The target was a putative transcriptional regulator from Cyanobacteriota, possibly just one domain of the protein.

Target sequence: MEAQLNNLDRLLMRIKWRLKVVMAEREVSVSELIKRTGLHRATISKHLNTLNRPSRLDAETLMKYCLALNCQPGDLMEFIPDTSK

Starting binder: SDLSDEEELARLQRIAIRVLDMDNDEIKAAVESGEISEADLEGGMLSFFNNPFTPSEFAAMLEREAAEAAANQ

This is the structural model for those sequences.
């Protein structure tokens, strides 16, 4: 049980949230992202203030970011291969 | 007799979509209970986030998933 949970913790740590990085690469400001997605400023602020993936990030919200930034889901949420073994 | 590669990909991608709406504690509980296997979780994350979608293709996929869910009710 503990060994399985430790492995799962390592798997979940391989998920990287890259919203700020993609915005910088696409040169899209917060104001423009709000305009393009139609999301509330508070929602976007919450997603920008986390290094880890946001909880309750439903697929529709992820899609809105992808449309606004002309990017793929993997550009925003990177799953890093496990090379340790 | 096996699932096609396309059907297996879709199955794994649905797991990834489901997991997006879950926090880490909920994911851990689903794995502990056997509702989602650890292998399927990893496979789903790889299959969805390494799949090169255009934004329009992603939107179309989500629309199909919603329609299928409604049809199965």
């Amino acid at each position: 049980m503990e060994a399985q949970l430790n492995n799962l913790d390592r798997l979940l740590m391989r998920i990287k949230w890259r919203l700020k990085v993609v915005m910088a690469e696409r040169e899209v400001s917060v104001s423009e992202l709000i305009k393009r997605t139609g999301l509330h400023r508070a929602t976007i602020s919450k997603h920008l203030n986390t290094l880890n993936r946001p909880s309750r990030l439903d697929a529709e919200t992820l899609m809105k970011y992808c449309l606004a930034l002309n990017c793929q889901p993997g550009d925003l949420m990177e799953f890093i291969p496990d090379t340790s073994k | 007799s096996d699932l096609s590669d396309e059907e297996e990909l879709a199955r794994l991608q649905r797991i990834a979509i489901r997991v997006l709406d879950m926090d880490n504690d909920e994911i851990k509980a689903a794995v502990e209970s056997g509702e989602i296997s650890e292998a399927d979780l990893e496979g789903g994350m790889l299959s969805f986030f390494n799949n090169p979608f255009t934004p329009s293709e992603f939107a179309a996929m989500l629309e199909r998933e919603a329609a299928e869910a409604a049809a199965n009710q």

All structures and changes in binding described here were predicted by computation, and none was measured.

The first design combined I27->H and L62->W in the binder, which hurt predicted binding badly. I27, in helix 2, had rested against the target's L12, and the binder's L62, in helix 4, against the target's A59 and M63. The new design could not be placed on the target with confidence. A polar ring at one greasy contact or a bulky indole at the other could have been responsible. The starting binder remained the parent.

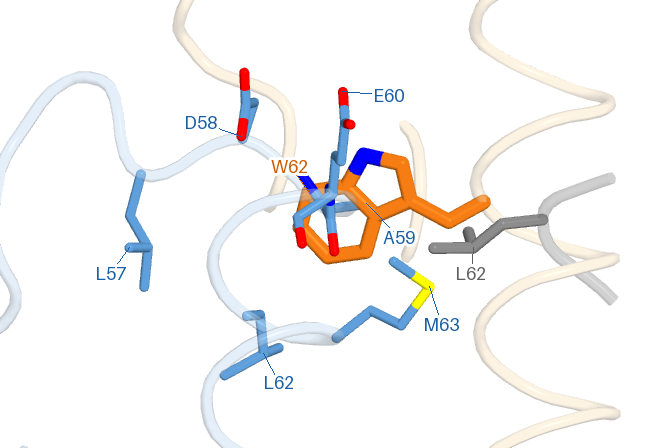
L62->W, overlaid on the parent's pose near target L57, A59, E60, L62 and M63, with the old side chain gray, the new one orange and target residues blue. Dashes in these pictures mark polar contacts in a single prediction; the description keeps to bonds found in a majority of the models.

After L20->R and P52->S, predicted binding deteriorated sharply. The binder's L20, in helix 1, had made a backbone hydrogen bond with the target's L57 while its side chain lay among target A59, L62 and M77. P52, in a loop, had only grazed the target's Q72. No reliable pose emerged, but a charge in that hydrophobic patch seemed the likelier problem. Neither edit was kept.

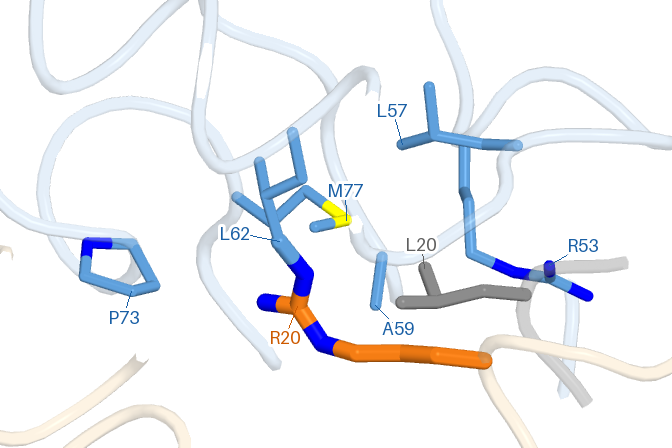
L20->R beside target L57, A59, L62, P73 and M77.

For D21->A with E38->L, the computed change in binding was a decrease. D21, in helix 1, had hydrogen-bonded through its backbone to the target's R56, whereas the alanine leaned on the target's A59. Next door, L20 lost its backbone bond to target L57 and its contacts with target A59 and L62. The leucine at 38, in helix 3, reached target Q4 and L8, so the disturbance around L20 looked the more probable cost. The parent stood.

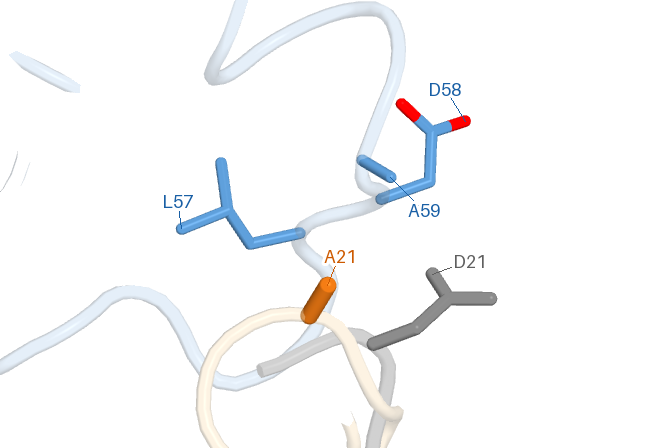
D21->A near target L57, D58 and A59, with the parent overlaid on the new pose.

E38->L together with F48->L left the binder a stronger one in the prediction. E38 had merely brushed the target's first helix, while leucine settled against N7 and L8 there, and the binder's I27 shifted from target L12 to L8. At 48, also in helix 3, the smaller side chain gave up most of its contact with the target's P73. Leucine plausibly suited the leucine-rich helix better than a carboxylate, though the edits could not be credited separately. This design became the parent.

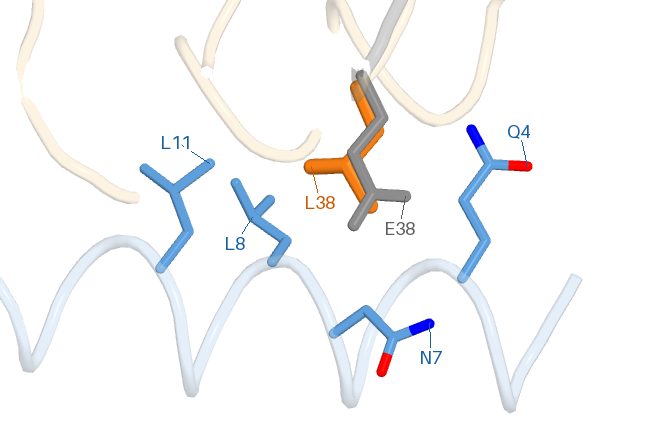
E38->L facing target Q4, N7, L8 and L11.

With L20->A and D21->N, the binder was expected to bind the target far less readily. In the parent, the backbone of these residues had bonded to target R56 and L57, and the L20 side chain had touched target L57, A59 and M77. No trustworthy pose was found. Alanine removed most of that hydrophobic side chain, which may have loosened the whole segment, although asparagine could also have contributed. Both edits were dropped.

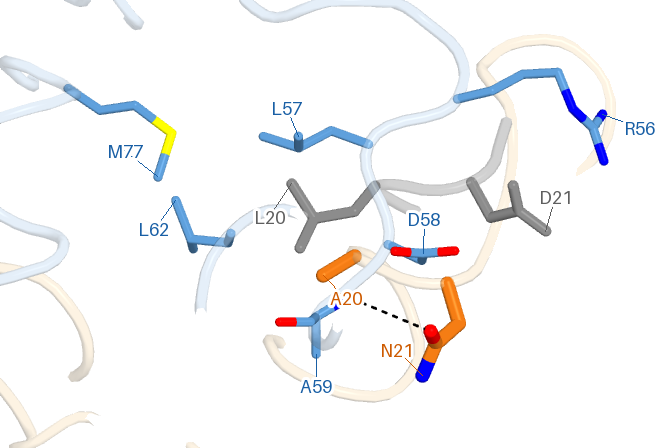
L20->A and D21->N beside target R56, L57, D58, A59, L62 and M77.

I27->Y and M45->F were evaluated together and hurt predicted binding. The tyrosine traded the target's L8 for L12 and R53, hydrogen-bonding to the arginine. The phenylalanine, in helix 3, kept methionine's contacts with target I15 and F79 and added L11 and L12. However, the binder's M22 lost its bond to R53, N24 left target L12, and F49 left target L62. The larger rings may have displaced useful neighbors, and the parent was retained.

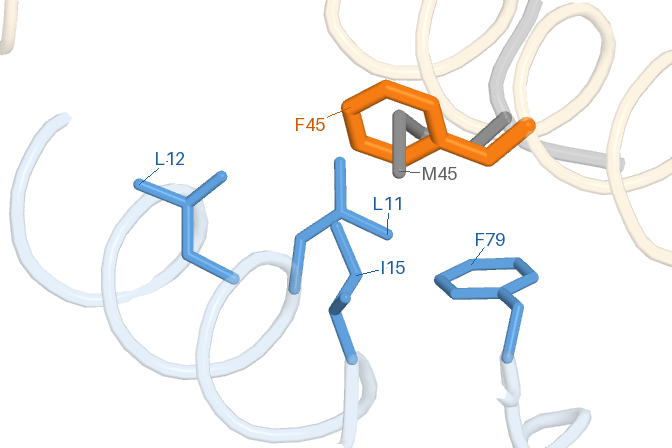
M45->F among target L11, L12, I15 and F79.

Modelled binding deteriorated after D21->G and L46->E. Glycine lost the backbone bond to the target's R56, perhaps because it made the end of helix 1 more flexible. Glutamate at 46, in helix 3, still lay against the target's F79, but was probably a poorer partner for an aromatic ring than leucine. Neither edit went forward.

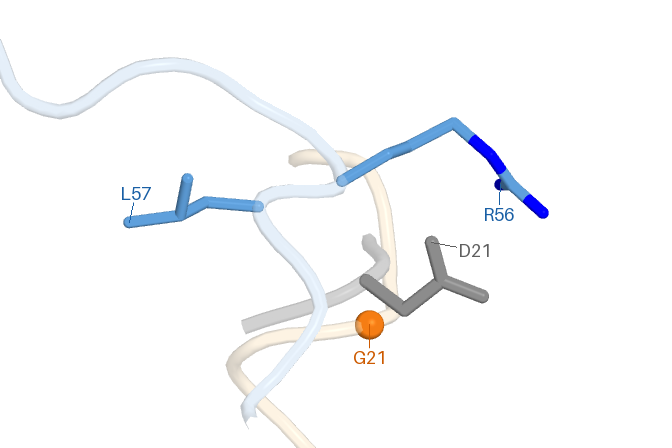
D21->G next to target R56 and L57.

The predicted effect of L38->V with N50->P was a large decrease in binding. Valine kept leucine's contacts with target N7 and L8 and added Q4. N50, in the loop after helix 3, had been in slight contact with the target's F79, and proline found no steady partner. Further along, the binder's P55 lost target C66 and N70, and F58 lost C66, suggesting that a stiffened loop had repositioned helix 4. The parent was unchanged.

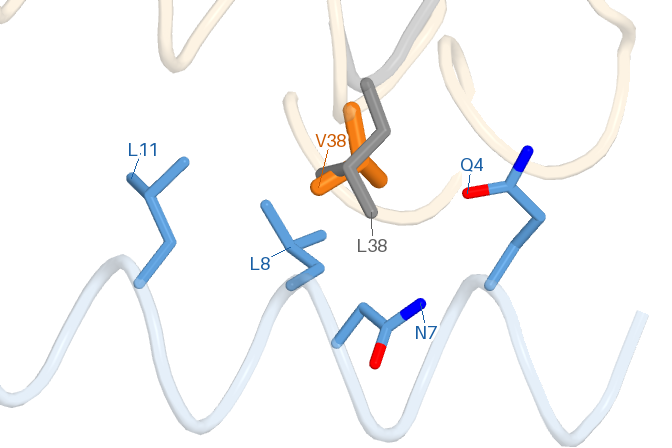
L38->V facing target Q4, N7, L8 and L11.

F49->L and F53->W made for a weaker binder in the model. F49, in helix 3, had spanned the target's L62, P73, G74 and M77, and leucine no longer reached L62. Tryptophan, in the following loop, stayed on target P73 and added a backbone bond to Q72. New hydrogen bonds also formed around binder residues 20 to 22, yet evidently did not compensate. The shortened reach at 49 was a plausible cause, and the design was set aside.

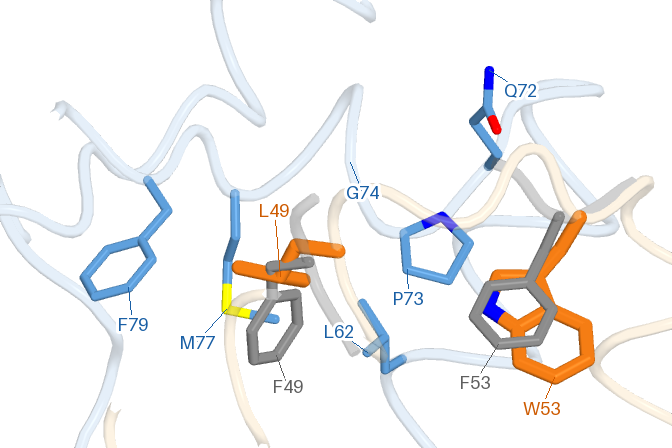
F49->L and F53->W around target L62, Q72, P73, G74, M77 and F79.

Carrying M22->D and L38->F, the binder was predicted to bind less readily. M22, in the loop after helix 1, had made a backbone bond to the target's R53, but aspartate engaged neither R53 nor R56 to any extent, despite its complementary charge. Phenylalanine kept target N7 and L8 and added L11. Hydrogen bonds around binder residues 19 to 21 rearranged, and F49 lost target G74. The contacts did not single out either edit, and both were discarded.

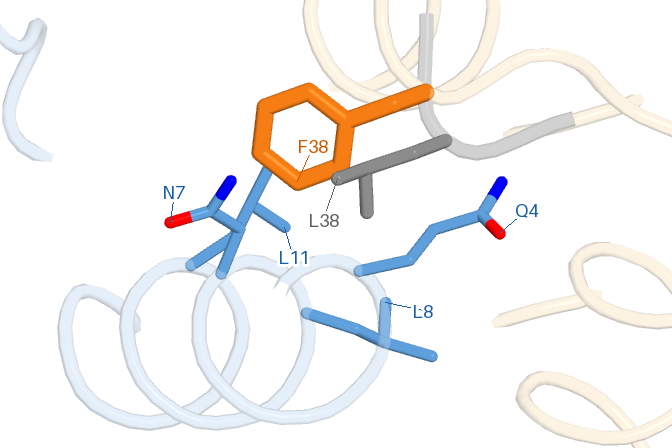
L38->F facing target Q4, N7, L8 and L11.

L38->A paired with L41->I hurt computed binding. Alanine gave up target N7 and L8, instead touching Q4 and bonding to it through the backbone. Isoleucine at 41, also in helix 3, moved from the target's L11 to L8, and the binder's M45 lost target I15. Helix 3 appeared to cover this hydrophobic face less well, so the parent kept its leucines.

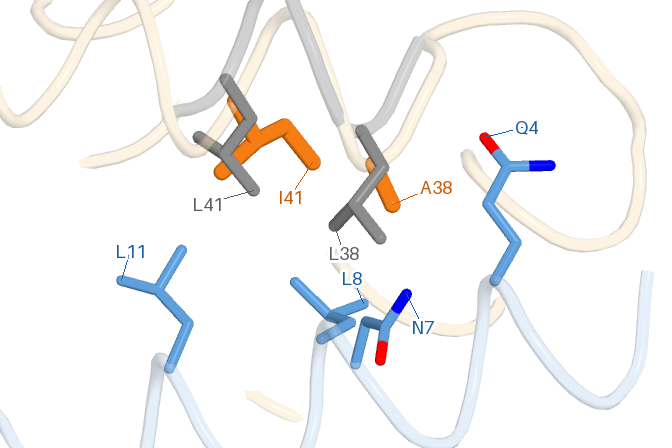
L38->A and L41->I facing target Q4, N7, L8 and L11.

Following I17->L and F53->L, predicted binding improved. Residue 17, in helix 1, only skimmed the target's A59 before and after. Leucine at 53 preserved the contact with target P73 and gained a backbone bond to Q72, while the binder's P55 picked up target C71. The loop may have seated more closely, but tryptophan had made the same bond in a design that fared worse, so the bond alone was no guarantee. Both edits were carried into the new parent.

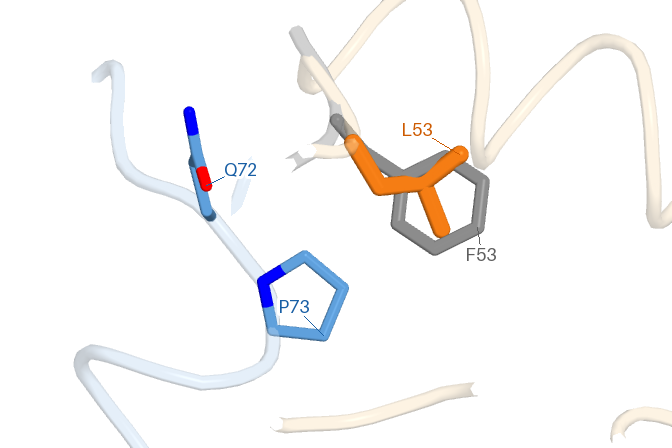
F53->L beside target Q72 and P73.

The change computed for D2->G with D21->A was a steep fall in binding. Residue 2, near the binder's N terminus, had no stable target contact in either form. Alanine at 21 exchanged the backbone bond to target R56 for contacts with target D58 and A59, and L20 again lost its bond to target L57, along with side-chain contacts. This pointed toward position 21, where aspartate may have held the local backbone in shape. The parent stayed.

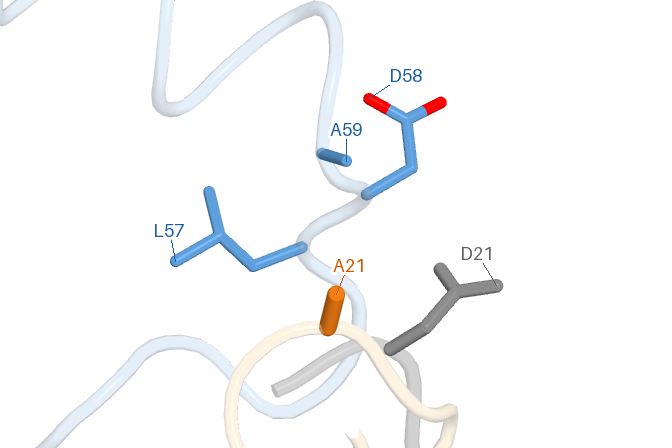
D21->A near target L57, D58 and A59, with the parent overlaid on the new pose.

D21->A and F49->I left a much weaker binder by prediction. Alanine lay against the target's D58 without the R56 bond, and L20 came away from target L57 and A59. Isoleucine kept target G74 and M77 and gained F79, but lost target L62 and P73. Both edits seemed to pull the binder off the patch around target L57 and L62, and neither was adopted.

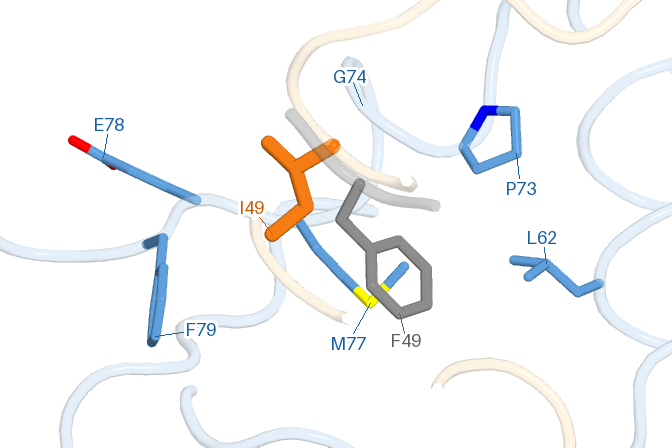
F49->I among target L62, P73, G74, M77 and F79.

With L46->E and F49->I, the binder was expected to engage the target less readily. Glutamate remained against the target's F79, while isoleucine touched only target M77 and F79, abandoning L62, P73 and G74. The binder's L48 reached P73, but M22 lost its bond to target R53. A short, branched side chain apparently could not stand in for the ring, though the added charge may also have mattered. The parent was kept.

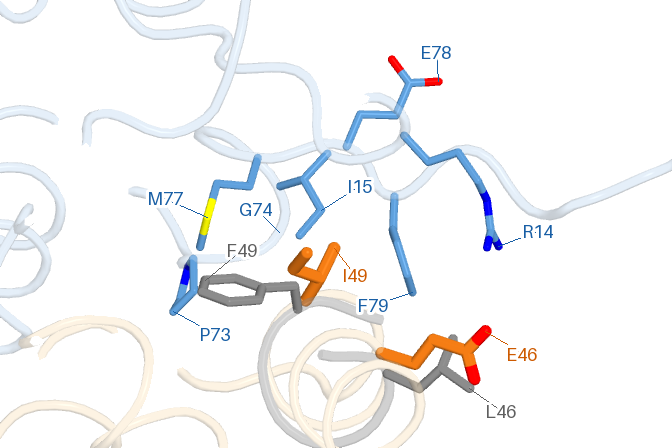
F49->I and L46->E near target R14, I15, P73, G74, M77 and F79.

Evaluated as a pair, L41->M and F49->H greatly hurt predicted binding. Methionine retained target L11 and added L8. Histidine lost all of phenylalanine's contacts and only grazed target F79, while the binder's L20 left target L57 and A59, and D21 lost its R56 bond. A polar ring was probably ill suited to so hydrophobic a site. The edits were not retained.

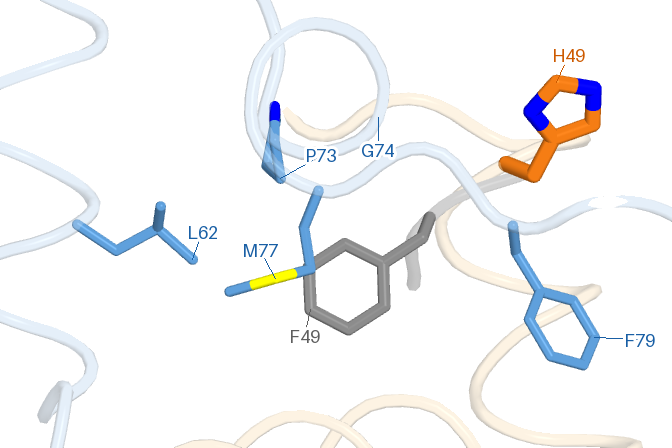
F49->H near target L62, P73, G74, M77 and F79.

Modelled binding fell markedly after the binder edits D23->Y and L62->Y. D23, in the loop before helix 2, had formed a salt bridge with the target's R56, which tyrosine could only lie against. Tyrosine at 62 kept target A59 and M63 and extended to E60. The binder's D21 ended up near the like-charged target D58, and L53 lost its bond to target Q72. The missing charge pair and the extra bulk were both plausible costs, and the parent remained.

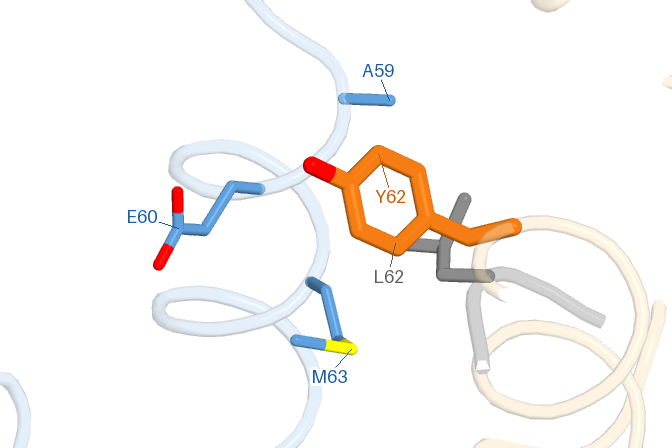
L62->Y beside target A59, E60 and M63.

For D21->T with A67->E, the prediction was a large decrease in binding. Residue 67, toward the binder's C terminus, made no lasting target contact either way. Threonine lost the R56 bond and only brushed target L57 and D58, while L20 lost target L57 and A59, and F49 lost target L62. Once more, replacing the aspartate seemed to unseat its neighbor, and the design was rejected.

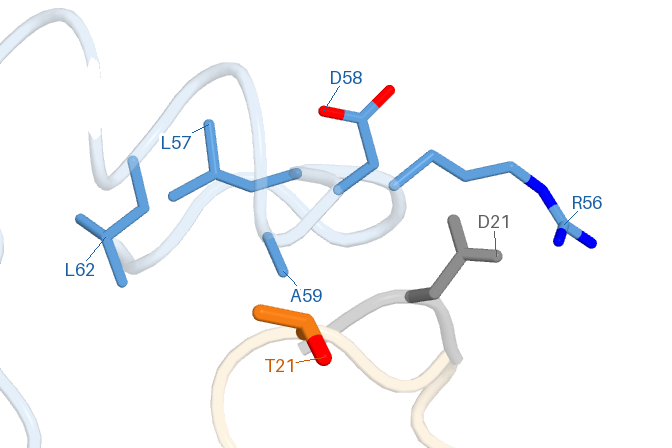
D21->T near target R56, L57, D58, A59 and L62.

The best design overall therefore carried I17->L, E38->L, F48->L and F53->L. Its predicted binding was far better than the starting binder's, and its interface was modelled with confidence.

Final binder: SDLSDEEELARLQRIALRVLDMDNDEIKAAVESGEISLADLEGGMLSLFNNPLTPSEFAAMLEREAAEAAANQ

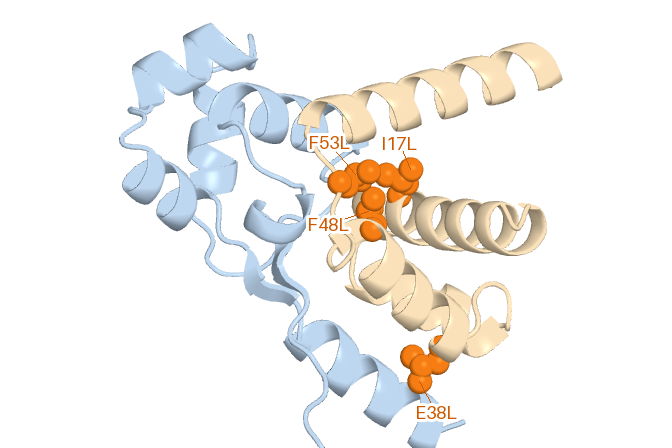
The final complex, with the target pale blue, the binder pale orange and the side chains that differ from the start as orange spheres.

The predictions favored a binder that covered the target's hydrophobic surface with well-fitted side chains, although edits always came in pairs and single-position preferences remained inferences. At the center, they favored leucine at binder position 20 and phenylalanine at 49, both reaching target L62 and M77. Beside them, binder D21 and M22 supplied backbone bonds to target R56 and R53, and the acidic D23 and E26 paired with R56. Every design that replaced D21 fared worse.

Along the target's first helix and F79, the favored binder side chains were aliphatic: I27, L38, L41, M45 and L46, flanked by salt bridges from binder K28 and E42 to target D9 and R14. Binder L53, P55, F58 and L62 covered the target's surface from A59 to P73. The predictions argued against shrinking binder residues 20 or 49, putting polar or charged groups on hydrophobic contacts, adding bulky rings at 27, 45 or 62, and placing proline at 50. Extra contacts at an edited position seldom paid when the backbone bonds and packing around L20 and F49 were disturbed.